Interviewer: The target is a CdiI immunity protein domain-containing protein from Mycobacteriaceae.

Target sequence: MASTYRETINHEELEIVAWGFLRSEFTSQIYSDWPIDRRVDAYLLHYGPTRLLNDGSAYNALIDCIMANIGPALRNEPGSAPEG

Starting minibinder sequence: SEIIEDLISFFASALREKGPETRENLRDIFDYFIGTGDFESAERVIYYLLKEGGRDAAEEVEEILEELIEEDPANREAILELLEMVREWVAENQ

This is the structural model for those sequences.
């Protein structure tokens, strides 16, 4: 039944998307003039899932998930790597 | 590295846009960098926060560093140097 296959995005999927964004080129300083929402929109358009662009509740949860994982992302980067 | 610098710049932008909910993340970052002795990364975080978030960011950083001095006396001198950097910026950016 087609209506029974509507998937609600869950927290695990949001976390995967959030980490994909945090590892993407859209955190680069070349986008420093872009607000966070514009960067996330570009990420979703380029890498998906694009259904998040049309689901405001899931989109806001994604933003929250991105914000919650900035610290972990910074801690996981090797800041002392000699080959930058 | 470039990846670390990009993430720090993004974090500073996010702090400016989303406000006080990122304070806990900022505090956690300073706890980590100062606690592991990576004062260069702590300085880079401050640099981008001041550049992107201005006086509001400077006031938050100042409060966090003042709390850390009380909680981490082993790193007091390094924290004071970071705090002096912020206070000098505030004095110059009236």
């Amino acid at each position: 039944m087609a209506s029974t296959y509507r998937e609600t995005i869950n927290h695990e999927e949001l976390e995967i998307v959030a980490w994909g964004f945090l590892r993407s080129e859209f955190t680069s300083q070349i986008y420093s003039d872009w607000p966070i929402d514009r960067r996330v929109d570009a990420y979703l358009l380029h890498y998906g899932p694009t259904r998040l662009l049309n689901d405001g509740s899931a989109y806001n949860a994604l933003i929250d998930c991105i914000m919650a994982n900035i610290g972990p992302a910074l801690r996981n980067e090797p800041g002392s790597a000699p080959e930058g | 590295s470039e990846i670390i610098e990009d993430l720090i710049s993004f974090f500073a932008s996010a702090l400016r846009e989303k406000g006080p909910e990122t304070r806990e993340n900022l505090r956690d970052i300073f706890d980590y960098f100062i606690g592991t002795g990576d004062f260069e990364s702590a300085e880079r975080v401050i640099y981008y926060l001041l550049k992107e978030g201005g006086r509001d960011a400077a006031e938050e950083v100042e409060e966090i560093l003042e709390e850390l001095i009380e909680e981490d006396p082993a790193n007091r001198e390094a924290i004071l140097e970071l705090l002096e950097m912020v206070r000098e910026w505030v004095a110059e950016n009236q």

Designer: Every structure and outcome here is inferred from a computed model of the complex, not measured.

Interviewer: Report the expected binding outcome of the binder substitution p.Phe11Asn relative to the starting design, our first template.

Designer: Likely impaired. Phe11, in the binder's first helix, rests against the target's Ile70. With asparagine, the binder has no reliable placement. A small polar amide is probably a poor partner for that hydrocarbon side chain. The template stays.

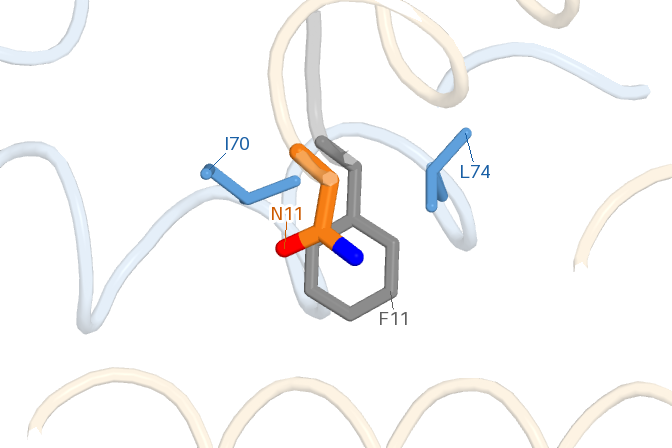
p.Phe11Asn near target Ile70 and Leu74, with the old side chain in gray, the new one in orange and target residues in blue. These views use one predicted model apiece and draw its polar contacts as dashes; the text goes by what most predictions agree on, which may be fewer bonds.

Interviewer: Does p.Leu15Phe improve complementarity with the target?

Designer: Yes, predicted binding improves greatly, and this variant becomes the template. Neither side chain at this first-helix position steadily touches the target. Elsewhere, binder Phe11 gains target Met67 and binder Ile4 gains target Leu74, while binder Ile29 leaves target Gly71. The ring may adjust how the binder's helices sit together, but the contacts don't establish that.

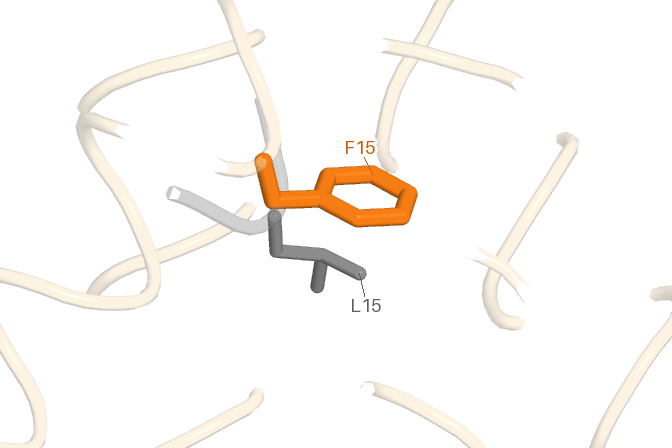
p.Leu15Phe, with no target residue close enough to be drawn.

Interviewer: What's the binding outcome of p.Glu17Leu with p.Ile29Val?

Designer: A large predicted reduction, with no dependable pose, so both are dropped. In the template, binder Glu17 lies against target Pro35 and Ile36 and hydrogen-bonds to the Ile36 backbone. Binder Ile29, in the second helix, touches target Ile70. Leucine's side chain can't make that bond, and valine has less reach. Either could be responsible.

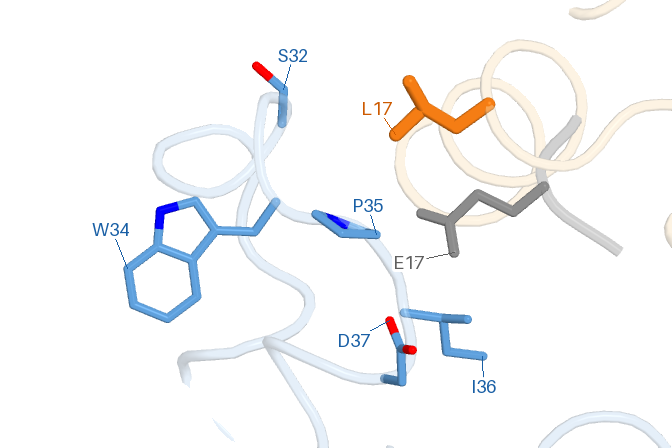
p.Glu17Leu with target Ser32, Trp34, Pro35, Ile36 and Asp37.

Interviewer: How is p.Leu7Tyr expected to compare with the template?

Designer: Likely impaired, so leucine stays. Binder Leu7 nestles among target Thr27, Ala73 and Leu74. Tyrosine keeps these and also touches target Leu22, hydrogen-bonding to its backbone, while binder Lys18 gains a salt bridge to target Asp37. The added contacts don't explain the decline, though the larger ring may fit less comfortably.

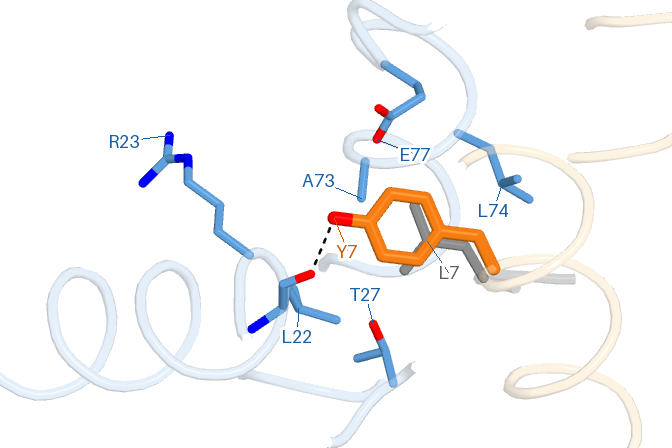
p.Leu7Tyr with target Leu22, Arg23, Thr27, Ala73, Leu74 and Glu77.

Interviewer: Does p.Phe11Ile make for a better fit?

Designer: No, predicted binding worsens, and the template is unchanged. Binder Phe11 now spans target Met67 and Ile70, whereas isoleucine reaches only Ile70. Being hydrophobic is apparently not enough here.

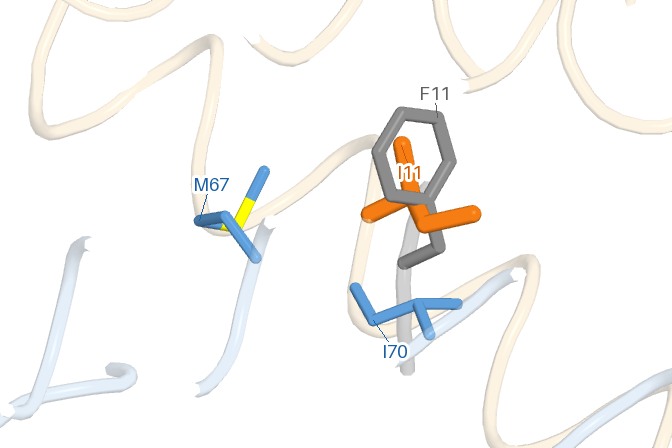
p.Phe11Ile with target Met67 and Ile70.

Interviewer: What comes of p.Phe10Tyr with p.Ser13Lys?

Designer: A large reduction in predicted binding, and neither is kept. Binder Phe10 occupies a mostly hydrophobic pocket formed by target Phe21, Thr27, Ile36, Arg39, Ile66 and Ile70. One helical turn along, binder Ser13 grazes target Ser32 and Arg39. The variant finds no convincing pose. Burying a hydroxyl could be costly, as could placing lysine near a positive arginine, and the two can't be separated.

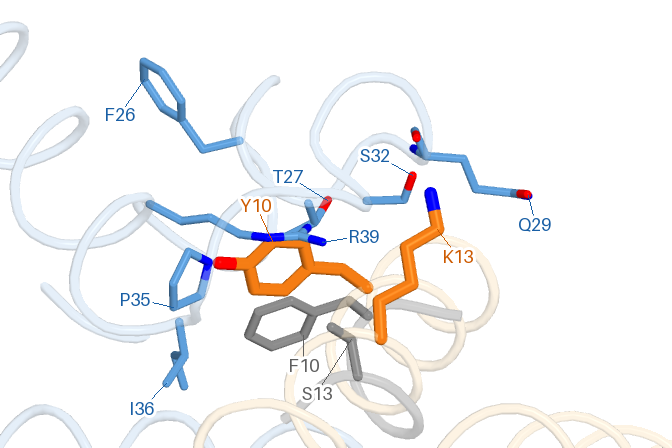
p.Phe10Tyr and p.Ser13Lys laid onto the template's pose, with target residues including Thr27, Ser32, Ile36 and Arg39.

Interviewer: Report the expected outcome of p.Phe11Leu.

Designer: Likely comparable to the template, which stays. Leucine retains target Ile70 but not Met67, and binder Asp6 loses a hydrogen bond to target Gln29. Isoleucine also gives up Met67, so that loss alone can't explain its poorer showing. Shape may matter: isoleucine branches right next to the backbone, while leucine and phenylalanine branch farther out.

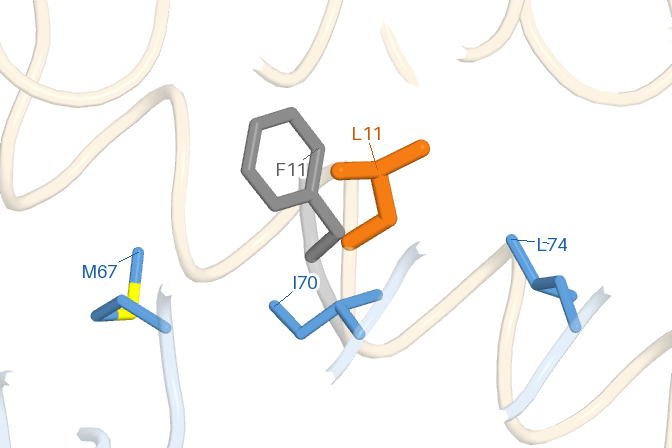
p.Phe11Leu with target Met67, Ile70 and Leu74.

Interviewer: Do p.Phe10Ala and p.Glu17Thr improve the interface?

Designer: No, predicted binding worsens sharply, the placement becomes uncertain, and both are discarded. Alanine would leave the pocket around binder Phe10 largely empty. Threonine is probably too short to reproduce binder Glu17's bond to the target's Ile36 backbone. The blame can't be divided.

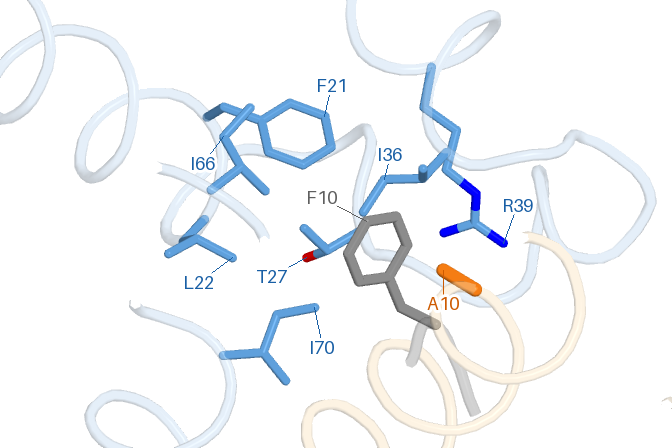
p.Phe10Ala with target Phe21, Leu22, Thr27, Ile36, Arg39, Ile66 and Ile70.

Interviewer: What's the outcome of combining p.Leu7Lys, p.Phe10Gln and p.Thr22Asn?

Designer: A large predicted reduction, without a trustworthy pose, so the template stands. Binder Leu7 and Phe10 cover the target's hydrophobic surface from Leu74 to Ile36, and binder Thr22, in a loop, touches target Met67. Putting charged or polar groups on that surface plausibly costs a lot, though no single substitution is isolated.

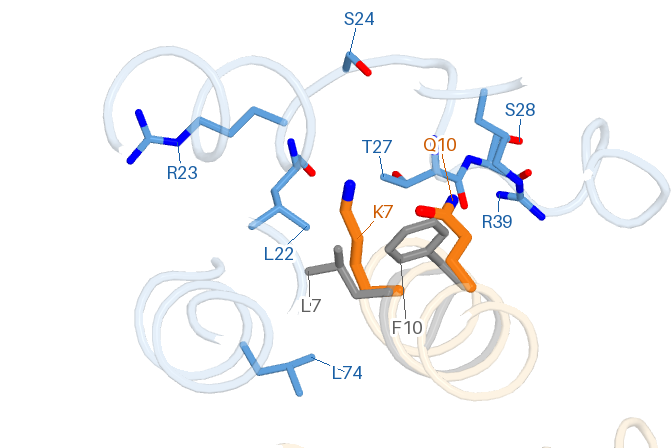
p.Leu7Lys and p.Phe10Gln laid onto the template's pose, with target residues including Leu22, Thr27, Arg39 and Leu74.

Interviewer: What is expected of p.Thr22Tyr relative to the template?

Designer: Likely improved, and it is carried forward. Threonine touches only target Met67. Tyrosine keeps that contact, extends to target Asp64 and hydrogen-bonds to it. A ring tipped with a hydroxyl seems well suited to a spot where methionine lies beside a carboxylate. Binder Ile8 also picks up target Leu74.

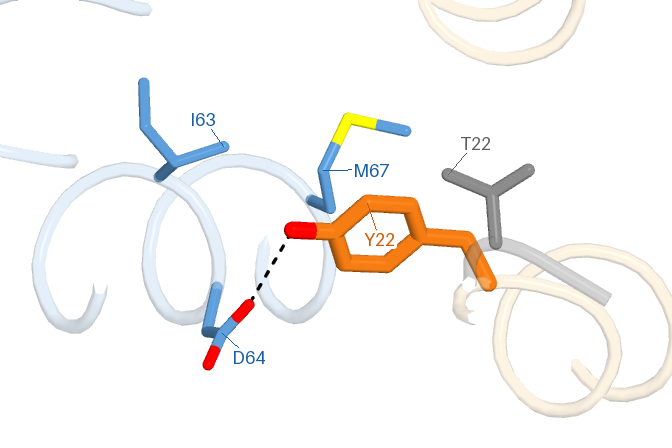
p.Thr22Tyr with target Ile63, Asp64 and Met67.

Interviewer: Do p.Ile3Asn and p.Glu52Phe improve complementarity?

Designer: No, predicted binding is essentially unchanged, and neither is adopted. Binder Ile3, near the start of the first helix, leans on target Glu77, a contact that asparagine lets go. Binder position 52, in the third helix, has no lasting target contact with either side chain. Ile3's contact looks dispensable, unless the substitutions offset each other.

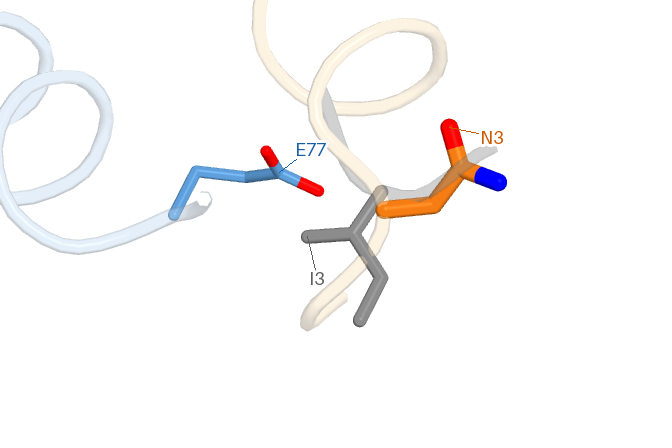
p.Ile3Asn with target Glu77.

Interviewer: What's the binding outcome of p.Lys18Tyr with p.Asn25Gln?

Designer: A predicted improvement, and both enter the template. At the end of the first helix, binder Lys18's salt bridge to target Asp37 gives way to a ring against target Ile36 and Ile63. Binder Asn25 rests on target Met67, while glutamine only brushes Met67 and Ala68.

Elsewhere, binder Tyr48 gains a hydrogen bond to target Gln29, binder Ile8 leaves target Leu74, and binder Glu17 sits near the similarly charged target Asp37. Covering the isoleucines may outweigh the losses, but the credit belongs to the pair.

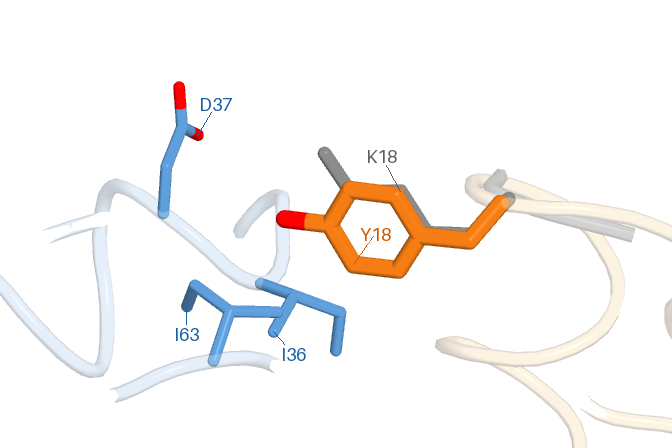
p.Lys18Tyr with target Ile36, Asp37 and Ile63.

Interviewer: Report the expected outcome of p.Phe33Leu.

Designer: Likely impaired, so phenylalanine stays. From the second helix, binder Phe33 reaches target Leu74, while leucine makes no consistent target contact. Binder Ile29 gains target Ile70, but that apparently doesn't make up for the ring's reach.

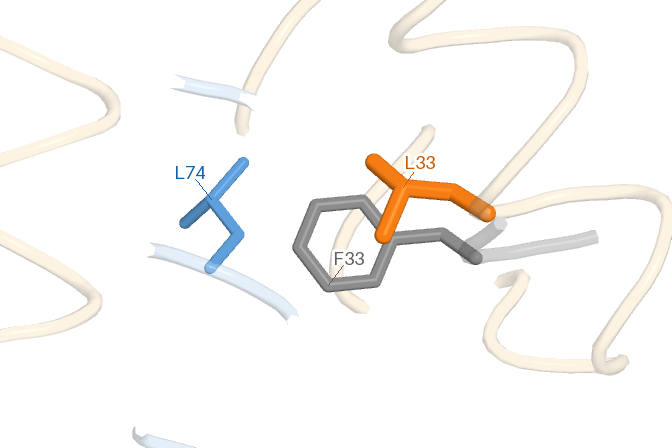
p.Phe33Leu with target Leu74.

Interviewer: Do p.Gln25Met and p.Tyr32Trp improve the fit?

Designer: No, predicted binding worsens, and the template holds. Both sit in the second helix. Methionine settles against target Met67 and Ile70, and tryptophan lies along target Arg75 as tyrosine does. Binder Phe10 gains target Leu22, but binder Phe11 loses Met67. The methionine may compete with Phe11, or tryptophan may be too bulky, but the contacts don't settle it.

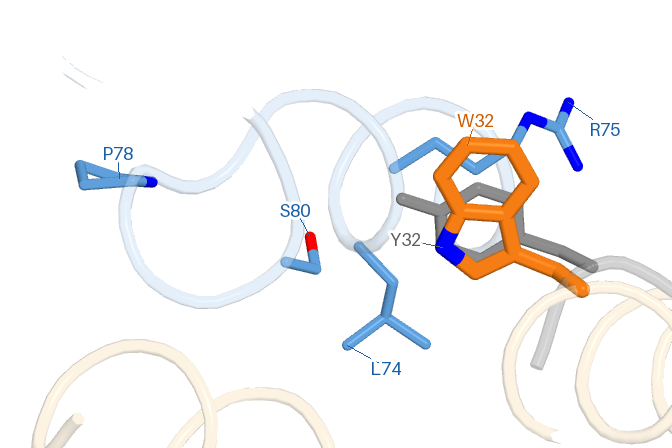
p.Tyr32Trp with target Leu74, Arg75, Pro78 and Ser80.

Interviewer: What results from p.Ser13Ala, p.Tyr32Phe and p.Asn75Arg together?

Designer: A predicted improvement, and all three are carried forward. Binder Ala13, like the serine, skims target Ile36 and Arg39. Binder Phe32 keeps the contact with target Arg75. The binder's own position 75, in a loop, has no stable target contact before or after. Binder Ile4 gains target Leu74, while binder Asp6 loses a hydrogen bond to target Gln29. Alanine may stabilize the helix, but these small shifts don't explain the gain.

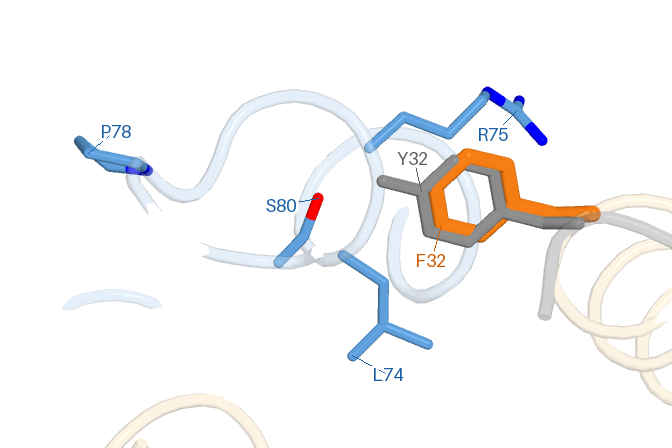
p.Tyr32Phe with target Leu74, Arg75, Pro78 and Ser80.

Interviewer: How is p.Phe11Ile expected to fare on this template?

Designer: Likely much impaired, so Phe11 remains. Isoleucine keeps target Ile70 and trades Met67 for Leu74. Binder Ile4 loses target Leu74 and Glu77, binder Leu7 swaps target Ala73 for Glu77, and binder Asp6 gains hydrogen bonds to target Gln29. This suggests that isoleucine's shape changes how the first helix is seated.

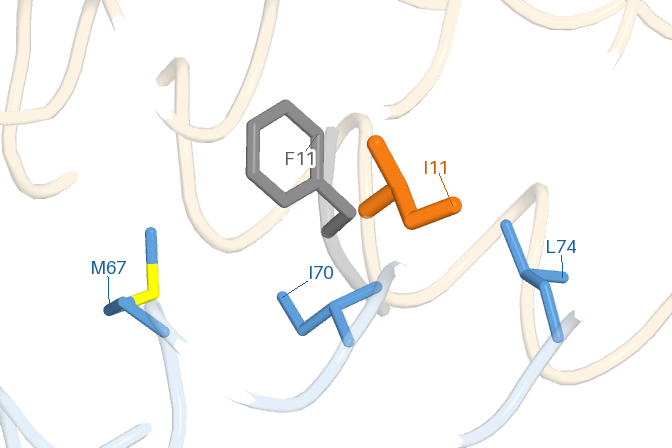
p.Phe11Ile with target Met67, Ile70 and Leu74.

Interviewer: Does p.Asp38Asn improve complementarity?

Designer: Yes, predicted binding improves, and it joins the template. Binder Asp38, in the loop after the second helix, only grazes target Ser80 and Pro82. Asparagine hydrogen-bonds to the Ser80 backbone and rests against Pro82, while binder Phe32 and Thr36 gain target Ala81. Unlike a carboxylate, the amide can donate a hydrogen bond, which may help hold this target loop against the binder.

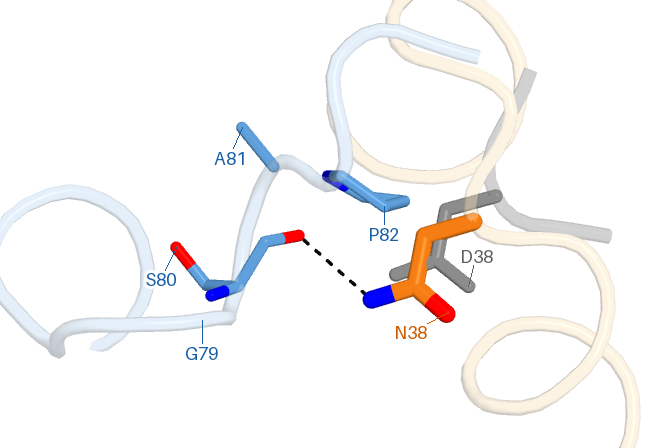
p.Asp38Asn with target Gly79, Ser80, Ala81 and Pro82.

Interviewer: Which design comes out best overall?

Designer: That last variant, which has a confidently modelled interface and far better predicted binding than the start. It carries p.Ser13Ala, p.Leu15Phe, p.Lys18Tyr, p.Thr22Tyr, p.Asn25Gln, p.Tyr32Phe, p.Asp38Asn and p.Asn75Arg.

Final sequence: SEIIEDLISFFAAAFREYGPEYREQLRDIFDFFIGTGNFESAERVIYYLLKEGGRDAAEEVEEILEELIEEDPARREAILELLEMVREWVAENQ

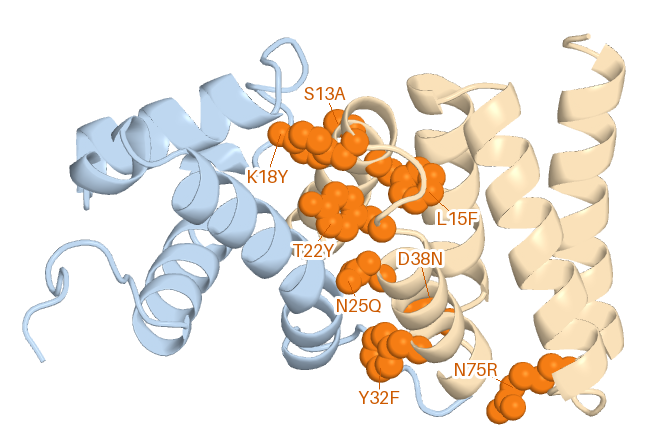
The whole final complex, with the target in pale blue, the binder in pale orange and side chains that differ from the start as orange spheres.

Interviewer: What does this target want from a binder?

Designer: The predictions favor a hydrophobic center. Binder Phe10 fills the pocket around target Phe21, Ile36 and Ile66, though it is only ever changed alongside other residues. Binder Phe11 covers target Met67 and Ile70, with leucine a tolerated alternative. Binder Leu7 and Phe33 meet target Leu74, and phenylalanine at binder position 15 seems to help indirectly.

Around the rim, they favor side chains that combine close contact with hydrogen bonding: binder Tyr22 at target Asp64, binder Asn38 at the target's Ser80 backbone, and probably binder Glu17 at the target's Ile36 backbone. Binder Tyr18 over target Ile36 and Ile63 also looks useful, though it arrives with a second substitution.

They argue against asparagine or isoleucine at binder position 11, tyrosine at 7 and leucine at 33, and more tentatively against shrinking Phe10 or making it polar. As tyrosine at 7 shows, extra contacts alone don't guarantee better predicted binding.